Student: Which surface does this antibody Fv cover on its target, a bacterial phosphoesterase? Here are the sequences.

Target: MSDASLVIGLISDTHGQVRADVHRALGGVAFILHAGDVCGDEVLMELDLIAPTIAVRGNCDDPDHPRLVRAIERVERGVRIHVSHGHELGVPTVDRLLAAYDADVIVYGHTHRPLFARAGARLVVNPGAAGPRRFDIVPSVARLTIGAGGAVDVELVELSA

Starting design: VH: QVQLVQSGSELKKPGASVKVSCKASEYLFKNSFINWVKQAPGQGFEWMGWILTLTGSTTYAQGFTGRFVFSLDTSVSTAYLQISSLKAEDTATYYCANSNGKGFDYWGQGTTVTVSS VL: DVVMTQTPPSLPVNPGEPASISCRSSQSLLDYDGDTYLHWYLQKPGQSPQLLIYKASNRASGVPDRFSGSGSGTDFTLKISWVEAEDVGVYFCSQSLESPATFGGGTKLEIK

This is the structural model for those sequences.
Amino acid sequence: MSDASLVIGLISDTHGQVRADVHRALGGVAFILHAGDVCGDEVLMELDLIAPTIAVRGNCDDPDHPRLVRAIERVERGVRIHVSHGHELGVPTVDRLLAAYDADVIVYGHTHRPLFARAGARLVVNPGAAGPRRFDIVPSVARLTIGAGGAVDVELVELSA
Amino acid sequence: QVQLVQSGSELKKPGASVKVSCKASEYLFKNSFINWVKQAPGQGFEWMGWILTLTGSTTYAQGFTGRFVFSLDTSVSTAYLQISSLKAEDTATYYCANSNGKGFDYWGQGTTVTVSS
Amino acid sequence: DVVMTQTPPSLPVNPGEPASISCRSSQSLLDYDGDTYLHWYLQKPGQSPQLLIYKASNRASGVPDRFSGSGSGTDFTLKISWVEAEDVGVYFCSQSLESPATFGGGTKLEIK
Repeated sequence: MSDASLVIGLISDTHGQVRADVHRALGGVAFILHAGDVCGDEVLMELDLIAPTIAVRGNCDDPDHPRLVRAIERVERGVRIHVSHGHELGVPTVDRLLAAYDADVIVYGHTHRPLFARAGARLVVNPGAAGPRRFDIVPSVARLTIGAGGAVDVELVELSA
Repeated sequence: QVQLVQSGSELKKPGASVKVSCKASEYLFKNSFINWVKQAPGQGFEWMGWILTLTGSTTYAQGFTGRFVFSLDTSVSTAYLQISSLKAEDTATYYCANSNGKGFDYWGQGTTVTVSS
Repeated sequence: DVVMTQTPPSLPVNPGEPASISCRSSQSLLDYDGDTYLHWYLQKPGQSPQLLIYKASNRASGVPDRFSGSGSGTDFTLKISWVEAEDVGVYFCSQSLESPATFGGGTKLEIK
């Protein structure tokens, strides 16, 4: 284990399933941030087998679910991380996300489309949808790495199964 | 204005190969599915598959898994459709079209491939 | 594959009259996100297709107000509140919920 790096799993839009390949894709992460549309307790229980999981509420989620919050705000190694589903903004564009949230890394979901965009030192990330395969959705997750100096890197991991 | 510009129409003999290009704006090419769609003469549309510009990942429709290859040249924001071992039934207009969750919102002008002995 | 059934195959109309085109899918096009992945395209003579309506009821940029889409589940309608000469062409519905994407057989709109 490295004292120099923190690896965080990013997942979104599971829509009630955890693909078997998620266990490989998020193996070894310190914890998992779920950007909403969890759509069932069994998803959280399965992800907890991989790593401690924190999740925000999306469109399909029970508004009274005790484990789901409106947004996550965390600081990890001096890096400010915001997670919300993005549906609260209507169409979550990079410009709208940067305007709405004051964080170094902004993680969102909702669109089912992976996106990595840098704006100066700030990073906007959509890990894509990890749930059912649809016409123009490649199931995916992301791995966010924070180095000892606070350097941030992100890797998209496509899910085969 | 975002647009997709395709290479010119081609006349080929059976057994030959053809490579159709589809140049996209840099903005569109950054994170988009480039789809290929076939329209045989007097027919409707048949989806052939897509290539994801972010990763190069491909999906081919059944019936297009053999002789058909999608590829990218990211340095010039261009997607390609290559058809090998051309047959008369490959005679069609081929379109590239992008998708990003709103159906096919931009289409190239089409490239007609005519396969004639 | 999702089968898209489109009627009528041909639609002659007088200028200024309304037009209505029906599209049915072999399964629901409603996704878990609450959106319906049914789209309408127009292919004018000698041109590539252009998107008219996306996600059942949303007009694409630059599409006149006289075009509207409606429906849910498996039954969908494209309406033109009054037909103009520039509306001539073949109209296609398409679904993008399931792979492969599939298209209706088309409706040729003609001026009488």

Tutor: Mainly the target's loop from Pro132 to Val138, the stretch from His112 to Phe116, and a strand carrying Leu156 and Glu158. HC and LC mark the binder's heavy and light chains, each numbered sequentially, and residues without that label are the target's. All structures and outcomes here are computed predictions, not measurements.

Student: What does HC L52F do?

Tutor: It is expected to help, and becomes the running best. HC Leu52, in CDR-H2, only grazes Val138 and Glu158, whereas phenylalanine packs against Pro114. Aromatic rings sit well on proline, which may outweigh losing HC Leu54's contact with Pro114 and HC Asn31's hydrogen bond to its backbone.

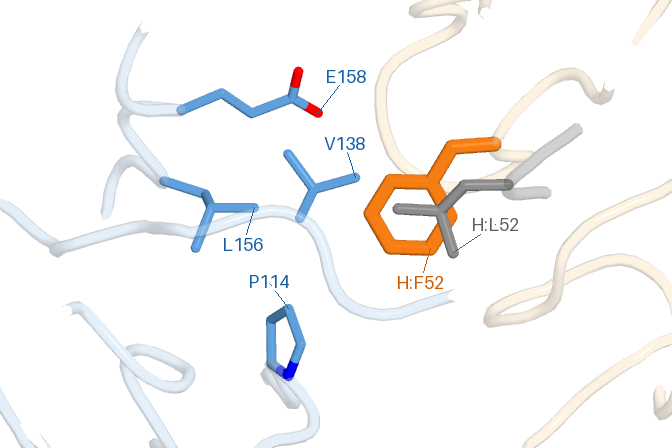
HC L52F near Pro114, Val138, Leu156 and Glu158, with the old side chain gray, the new one orange and target residues blue. Only one of the repeated predictions is pictured each time, with dashes for its possible hydrogen bonds; the description keeps to bonds found in a majority of the models.

Student: And LC L97I?

Tutor: The modelled interface deteriorates sharply. LC Leu97, in CDR-L3, rests against Arg134 and makes a backbone-to-backbone hydrogen bond with Phe135. With isoleucine, the complex has no reliable pose. Branching so near the backbone may disturb that pairing.

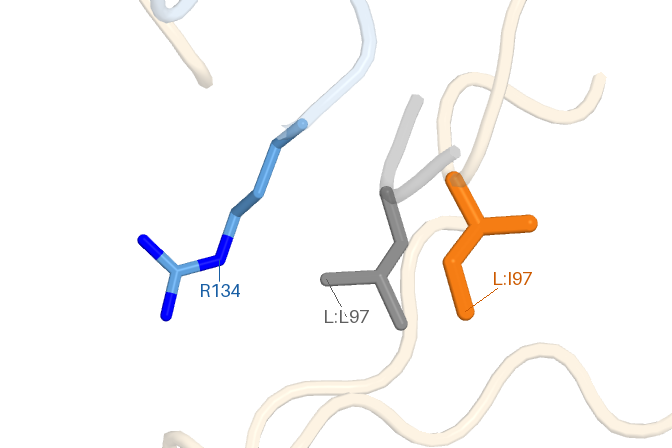
LC L97I beside Arg134.

Student: What about HC L28I with LC Y37E/S99M?

Tutor: That mutant is expected to hurt. HC 28 and LC 37 make no lasting target contact before or after, and LC Met99 lies against Phe135 as the serine did. HC Trp50 loses its hydrogen bond to the Phe135 backbone, while HC Asn31 regains its bond to Pro114 and HC Phe33 reaches Ile137. No single edit can be blamed.

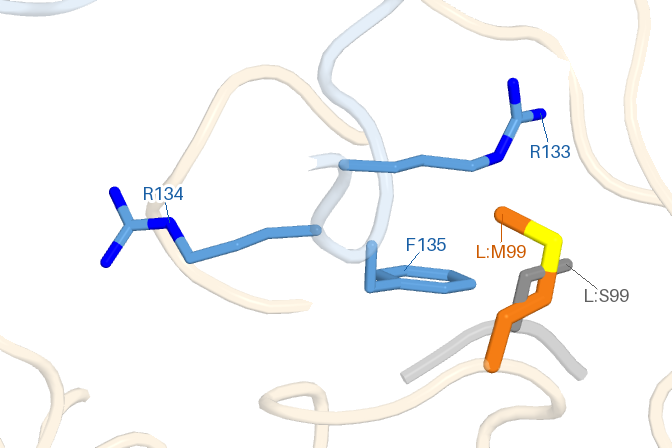
LC S99M with Arg133, Arg134 and Phe135.

Student: How does HC S99T with LC Y32F fare?

Tutor: The modelled interface deteriorates badly, leaving no trustworthy pose. In the running best, HC Ser99 in CDR-H3 hydrogen-bonds to Asp136, and LC Tyr32 in CDR-L1 leans on Pro132 and Arg134. One edit adds a methyl and the other removes a hydroxyl, but this mutant cannot separate their effects.

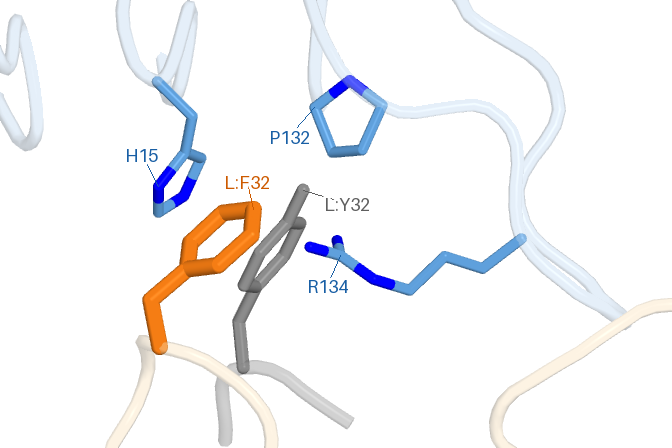
LC Y32F near His15, Pro132 and Arg134.

Student: And HC T55Y with LC D31E?

Tutor: They are expected to hurt greatly, and no dependable pose emerges. HC Thr55 hydrogen-bonds to Glu158, and LC Asp31 forms a salt bridge with Arg134. Both replacements are longer, so either might misplace a polar contact.

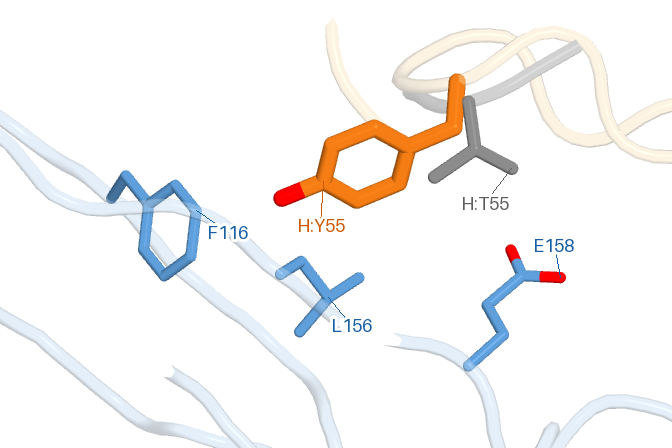
HC T55Y laid onto the earlier design's pose, near Phe116, Leu156 and Glu158.

Student: What happens with LC Y32F alone?

Tutor: The modelled interface holds about level, so the running best stays. The ring keeps Pro132 and trades Arg134 for His15 and His112. The hydroxyl seems dispensable, which points to HC S99T, alone or in combination, as the earlier pair's problem.

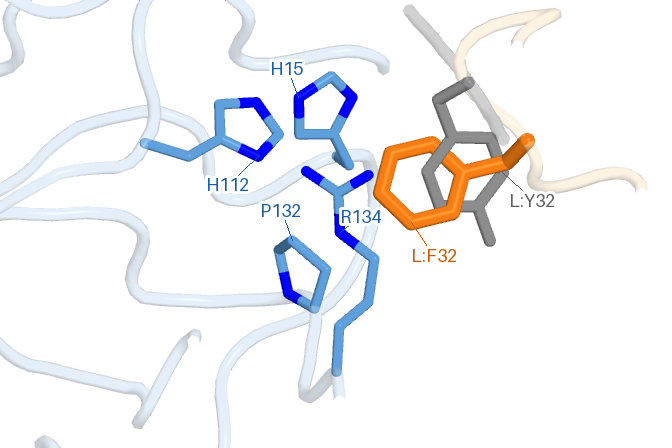
LC Y32F among His15, His112, Pro132 and Arg134.

Student: What of HC F33H with LC Y37E?

Tutor: The modelled interface improves, and both edits carry forward. HC His33, in CDR-H1, keeps phenylalanine's contact with Asp136 but lets go of Val138. LC Glu37 forms a salt bridge with Arg134, where tyrosine had no stable contact. Both plausibly suit this charged loop, though the same glutamate made no such bridge earlier, and neither edit is isolated.

Elsewhere, HC Asn31 gains Leu115 and a hydrogen bond to the Phe116 backbone. Against that, HC Trp50 and HC Thr55 lose their hydrogen bonds, and LC Lys55 comes near the like-charged Arg134.

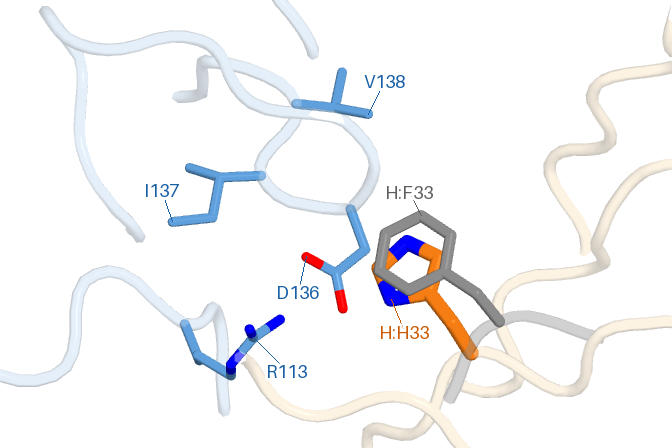
HC F33H with Arg113, Asp136, Ile137 and Val138.

Student: How about HC S99G with LC A101F?

Tutor: These are expected to hurt severely, with no credible pose left. Glycine removes the hydroxyl that HC Ser99 offers Asp136, and a bulky ring may not fit where LC Ala101 meets Phe135. Either could be responsible.

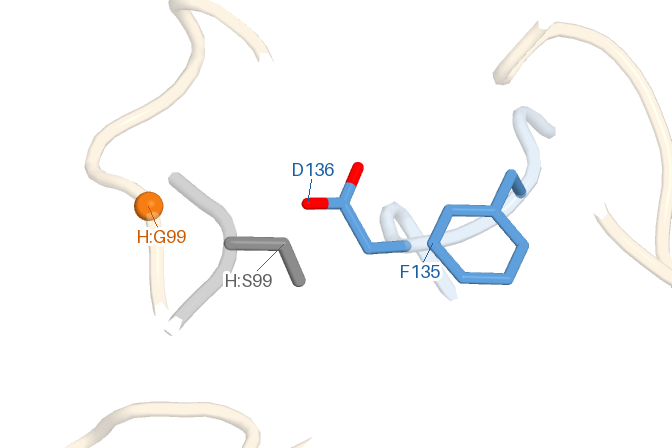
HC S99G laid onto the earlier design's pose, beside Phe135 and Asp136.

Student: And LC S96A?

Tutor: It is expected to make little difference, and is not kept. Alanine touches Phe135 as serine does, and HC Trp50 picks up Asp136. Small size may matter more here than the hydroxyl.

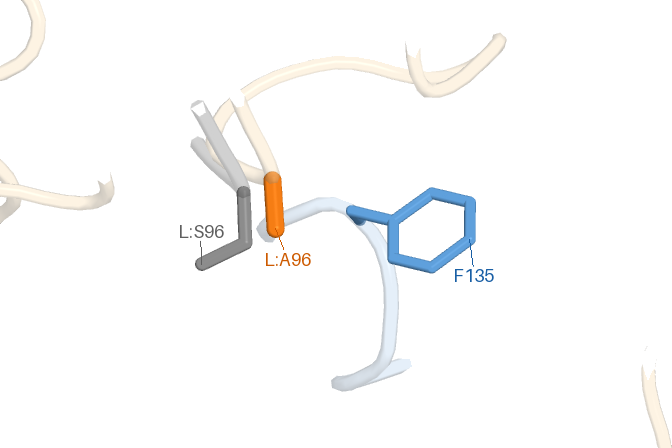
LC S96A beside Phe135.

Student: What comes of HC H33K/N100G with LC Y32T?

Tutor: The modelled interface improves greatly, making this the running best. HC Lys33 hydrogen-bonds to the Asp136 backbone, where histidine only packed against that residue. HC Asn100 skimmed Arg113 and Asp136, but glycine bonds to Arg113 through its backbone, perhaps because losing the side chain allows a closer approach. LC Thr32 gives up tyrosine's packing on Pro132 and only brushes it and Arg134.

HC Trp50 also swaps packing on Phe135 for a hydrogen bond to its backbone and contact with Asp136, and LC Lys55 no longer crowds Arg134. The credit belongs to the three edits together.

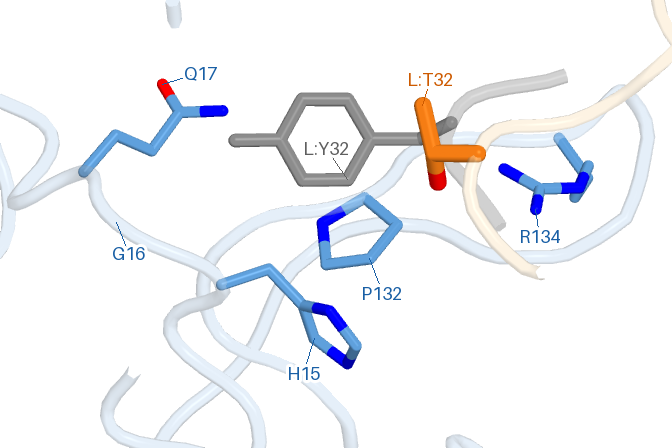
LC Y32T near His15, Gly16, Gln17, Pro132 and Arg134.

Student: And HC K33H/G100D with LC S96V?

Tutor: Here the modelled interface deteriorates markedly. HC His33 and HC Asp100 lose the hydrogen bonds to Asp136 and Arg113, and the aspartate hardly reaches either residue. LC Val96 still meets Phe135, but LC Ser99 no longer does. HC Thr55 recovers its bond to Glu158, apparently too little to compensate.

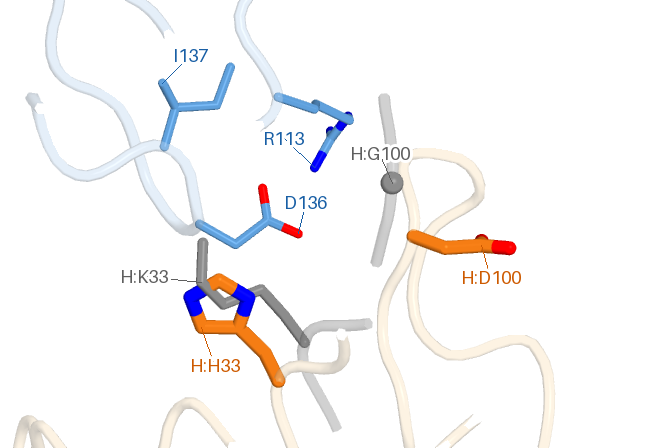
HC K33H/G100D with Arg113, Asp136 and Ile137.

Student: What does HC L54V do?

Tutor: It is expected to hurt a great deal. HC Leu54, in CDR-H2, packs against Phe116, while the shorter valine holds no target contact. HC Thr55 also loses Leu156, although LC Asp33 gains a hydrogen bond to His112. This hydrophobic patch seems to need leucine's reach.

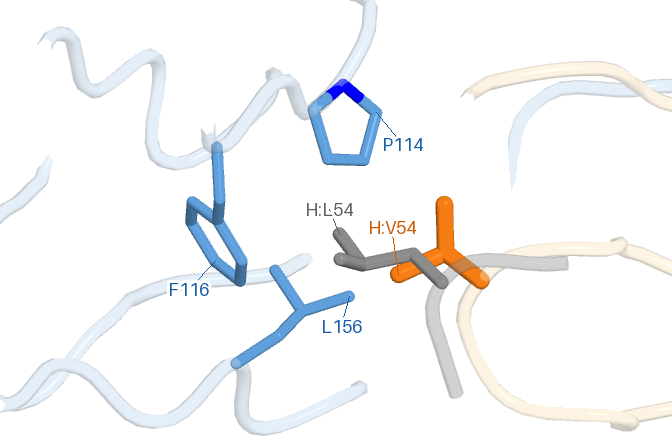
HC L54V near Pro114, Phe116 and Leu156.

Student: And HC L54V/F104V with LC S96H?

Tutor: The modelled interface deteriorates steeply, and the pose becomes unreliable. HC Phe104 and LC Ser96 both line the space around Phe135, so shrinking one and enlarging the other may spoil the fit. Since HC L54V is costly alone, their share is unclear.

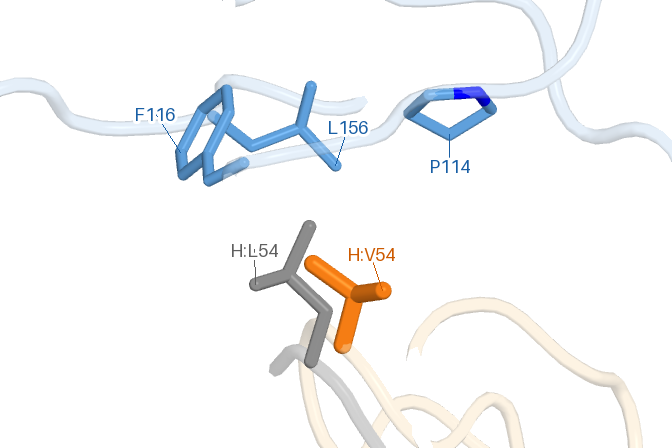
HC L54V laid onto the earlier design's pose, near Pro114, Phe116 and Leu156.

Student: What about HC S99V with LC L97Y?

Tutor: The pair is expected to hurt. HC Val99 packs against Phe135 and Asp136 but cannot make serine's hydrogen bond, and HC Trp50 trades its bond to the Phe135 backbone for packing. LC Tyr97 preserves leucine's backbone pairing with Phe135. The lost hydrogen bonds are a likely cost, though neither edit is isolated.

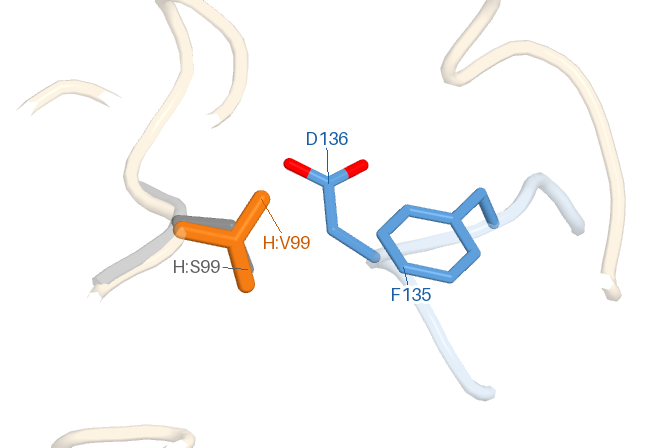
HC S99V beside Phe135 and Asp136.

Student: Which design comes out best overall?

Tutor: The one with HC F33K/L52F/N100G and LC Y32T/Y37E. It is expected to be far better than the start, with moderate confidence in its modelled interface.

Final design: VH: QVQLVQSGSELKKPGASVKVSCKASEYLFKNSKINWVKQAPGQGFEWMGWIFTLTGSTTYAQGFTGRFVFSLDTSVSTAYLQISSLKAEDTATYYCANSGGKGFDYWGQGTTVTVSS VL: DVVMTQTPPSLPVNPGEPASISCRSSQSLLDTDGDTELHWYLQKPGQSPQLLIYKASNRASGVPDRFSGSGSGTDFTLKISWVEAEDVGVYFCSQSLESPATFGGGTKLEIK

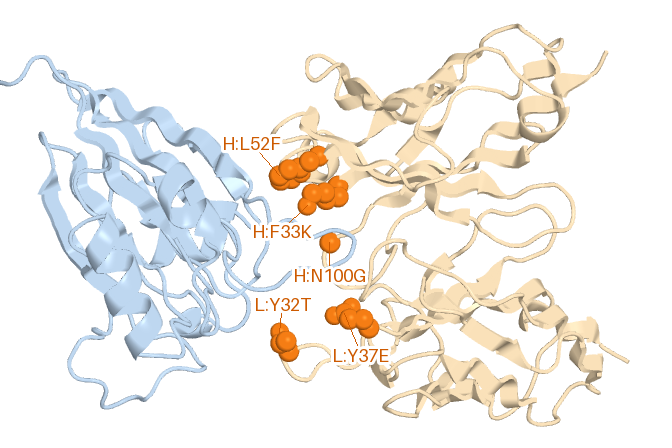
The whole final complex, with the target pale blue, the binder pale orange and side chains that differ from the start as orange spheres.

Student: So what does this target want from a binder?

Tutor: The predictions favor enclosing Phe135 with aromatic HC Trp47 and HC Phe104 and small side chains at LC 96, 99 and 101, while HC Trp50 and LC Leu97 bond to its backbone. Around Asp136 and Arg113 they favor hydrogen bonds, from HC Ser99, HC Lys33 and the backbone of HC Gly100. Arg134 suits acidic partners: LC Asp31 and LC Asp33 bridge to it in the final model, while LC Glu37's bridge does not persist.

Along the neighboring patch, they favor an aromatic ring at HC 52 for Pro114, leucine at HC 54 for Phe116, and polar HC Asn31 and HC Ser57 for the Phe116 backbone and Glu158.

The clearest things to avoid are isoleucine at LC 97 and valine at HC 54. Replacing HC Ser99 or adding bulk around Phe135 also looks risky, though that evidence comes only from combined edits.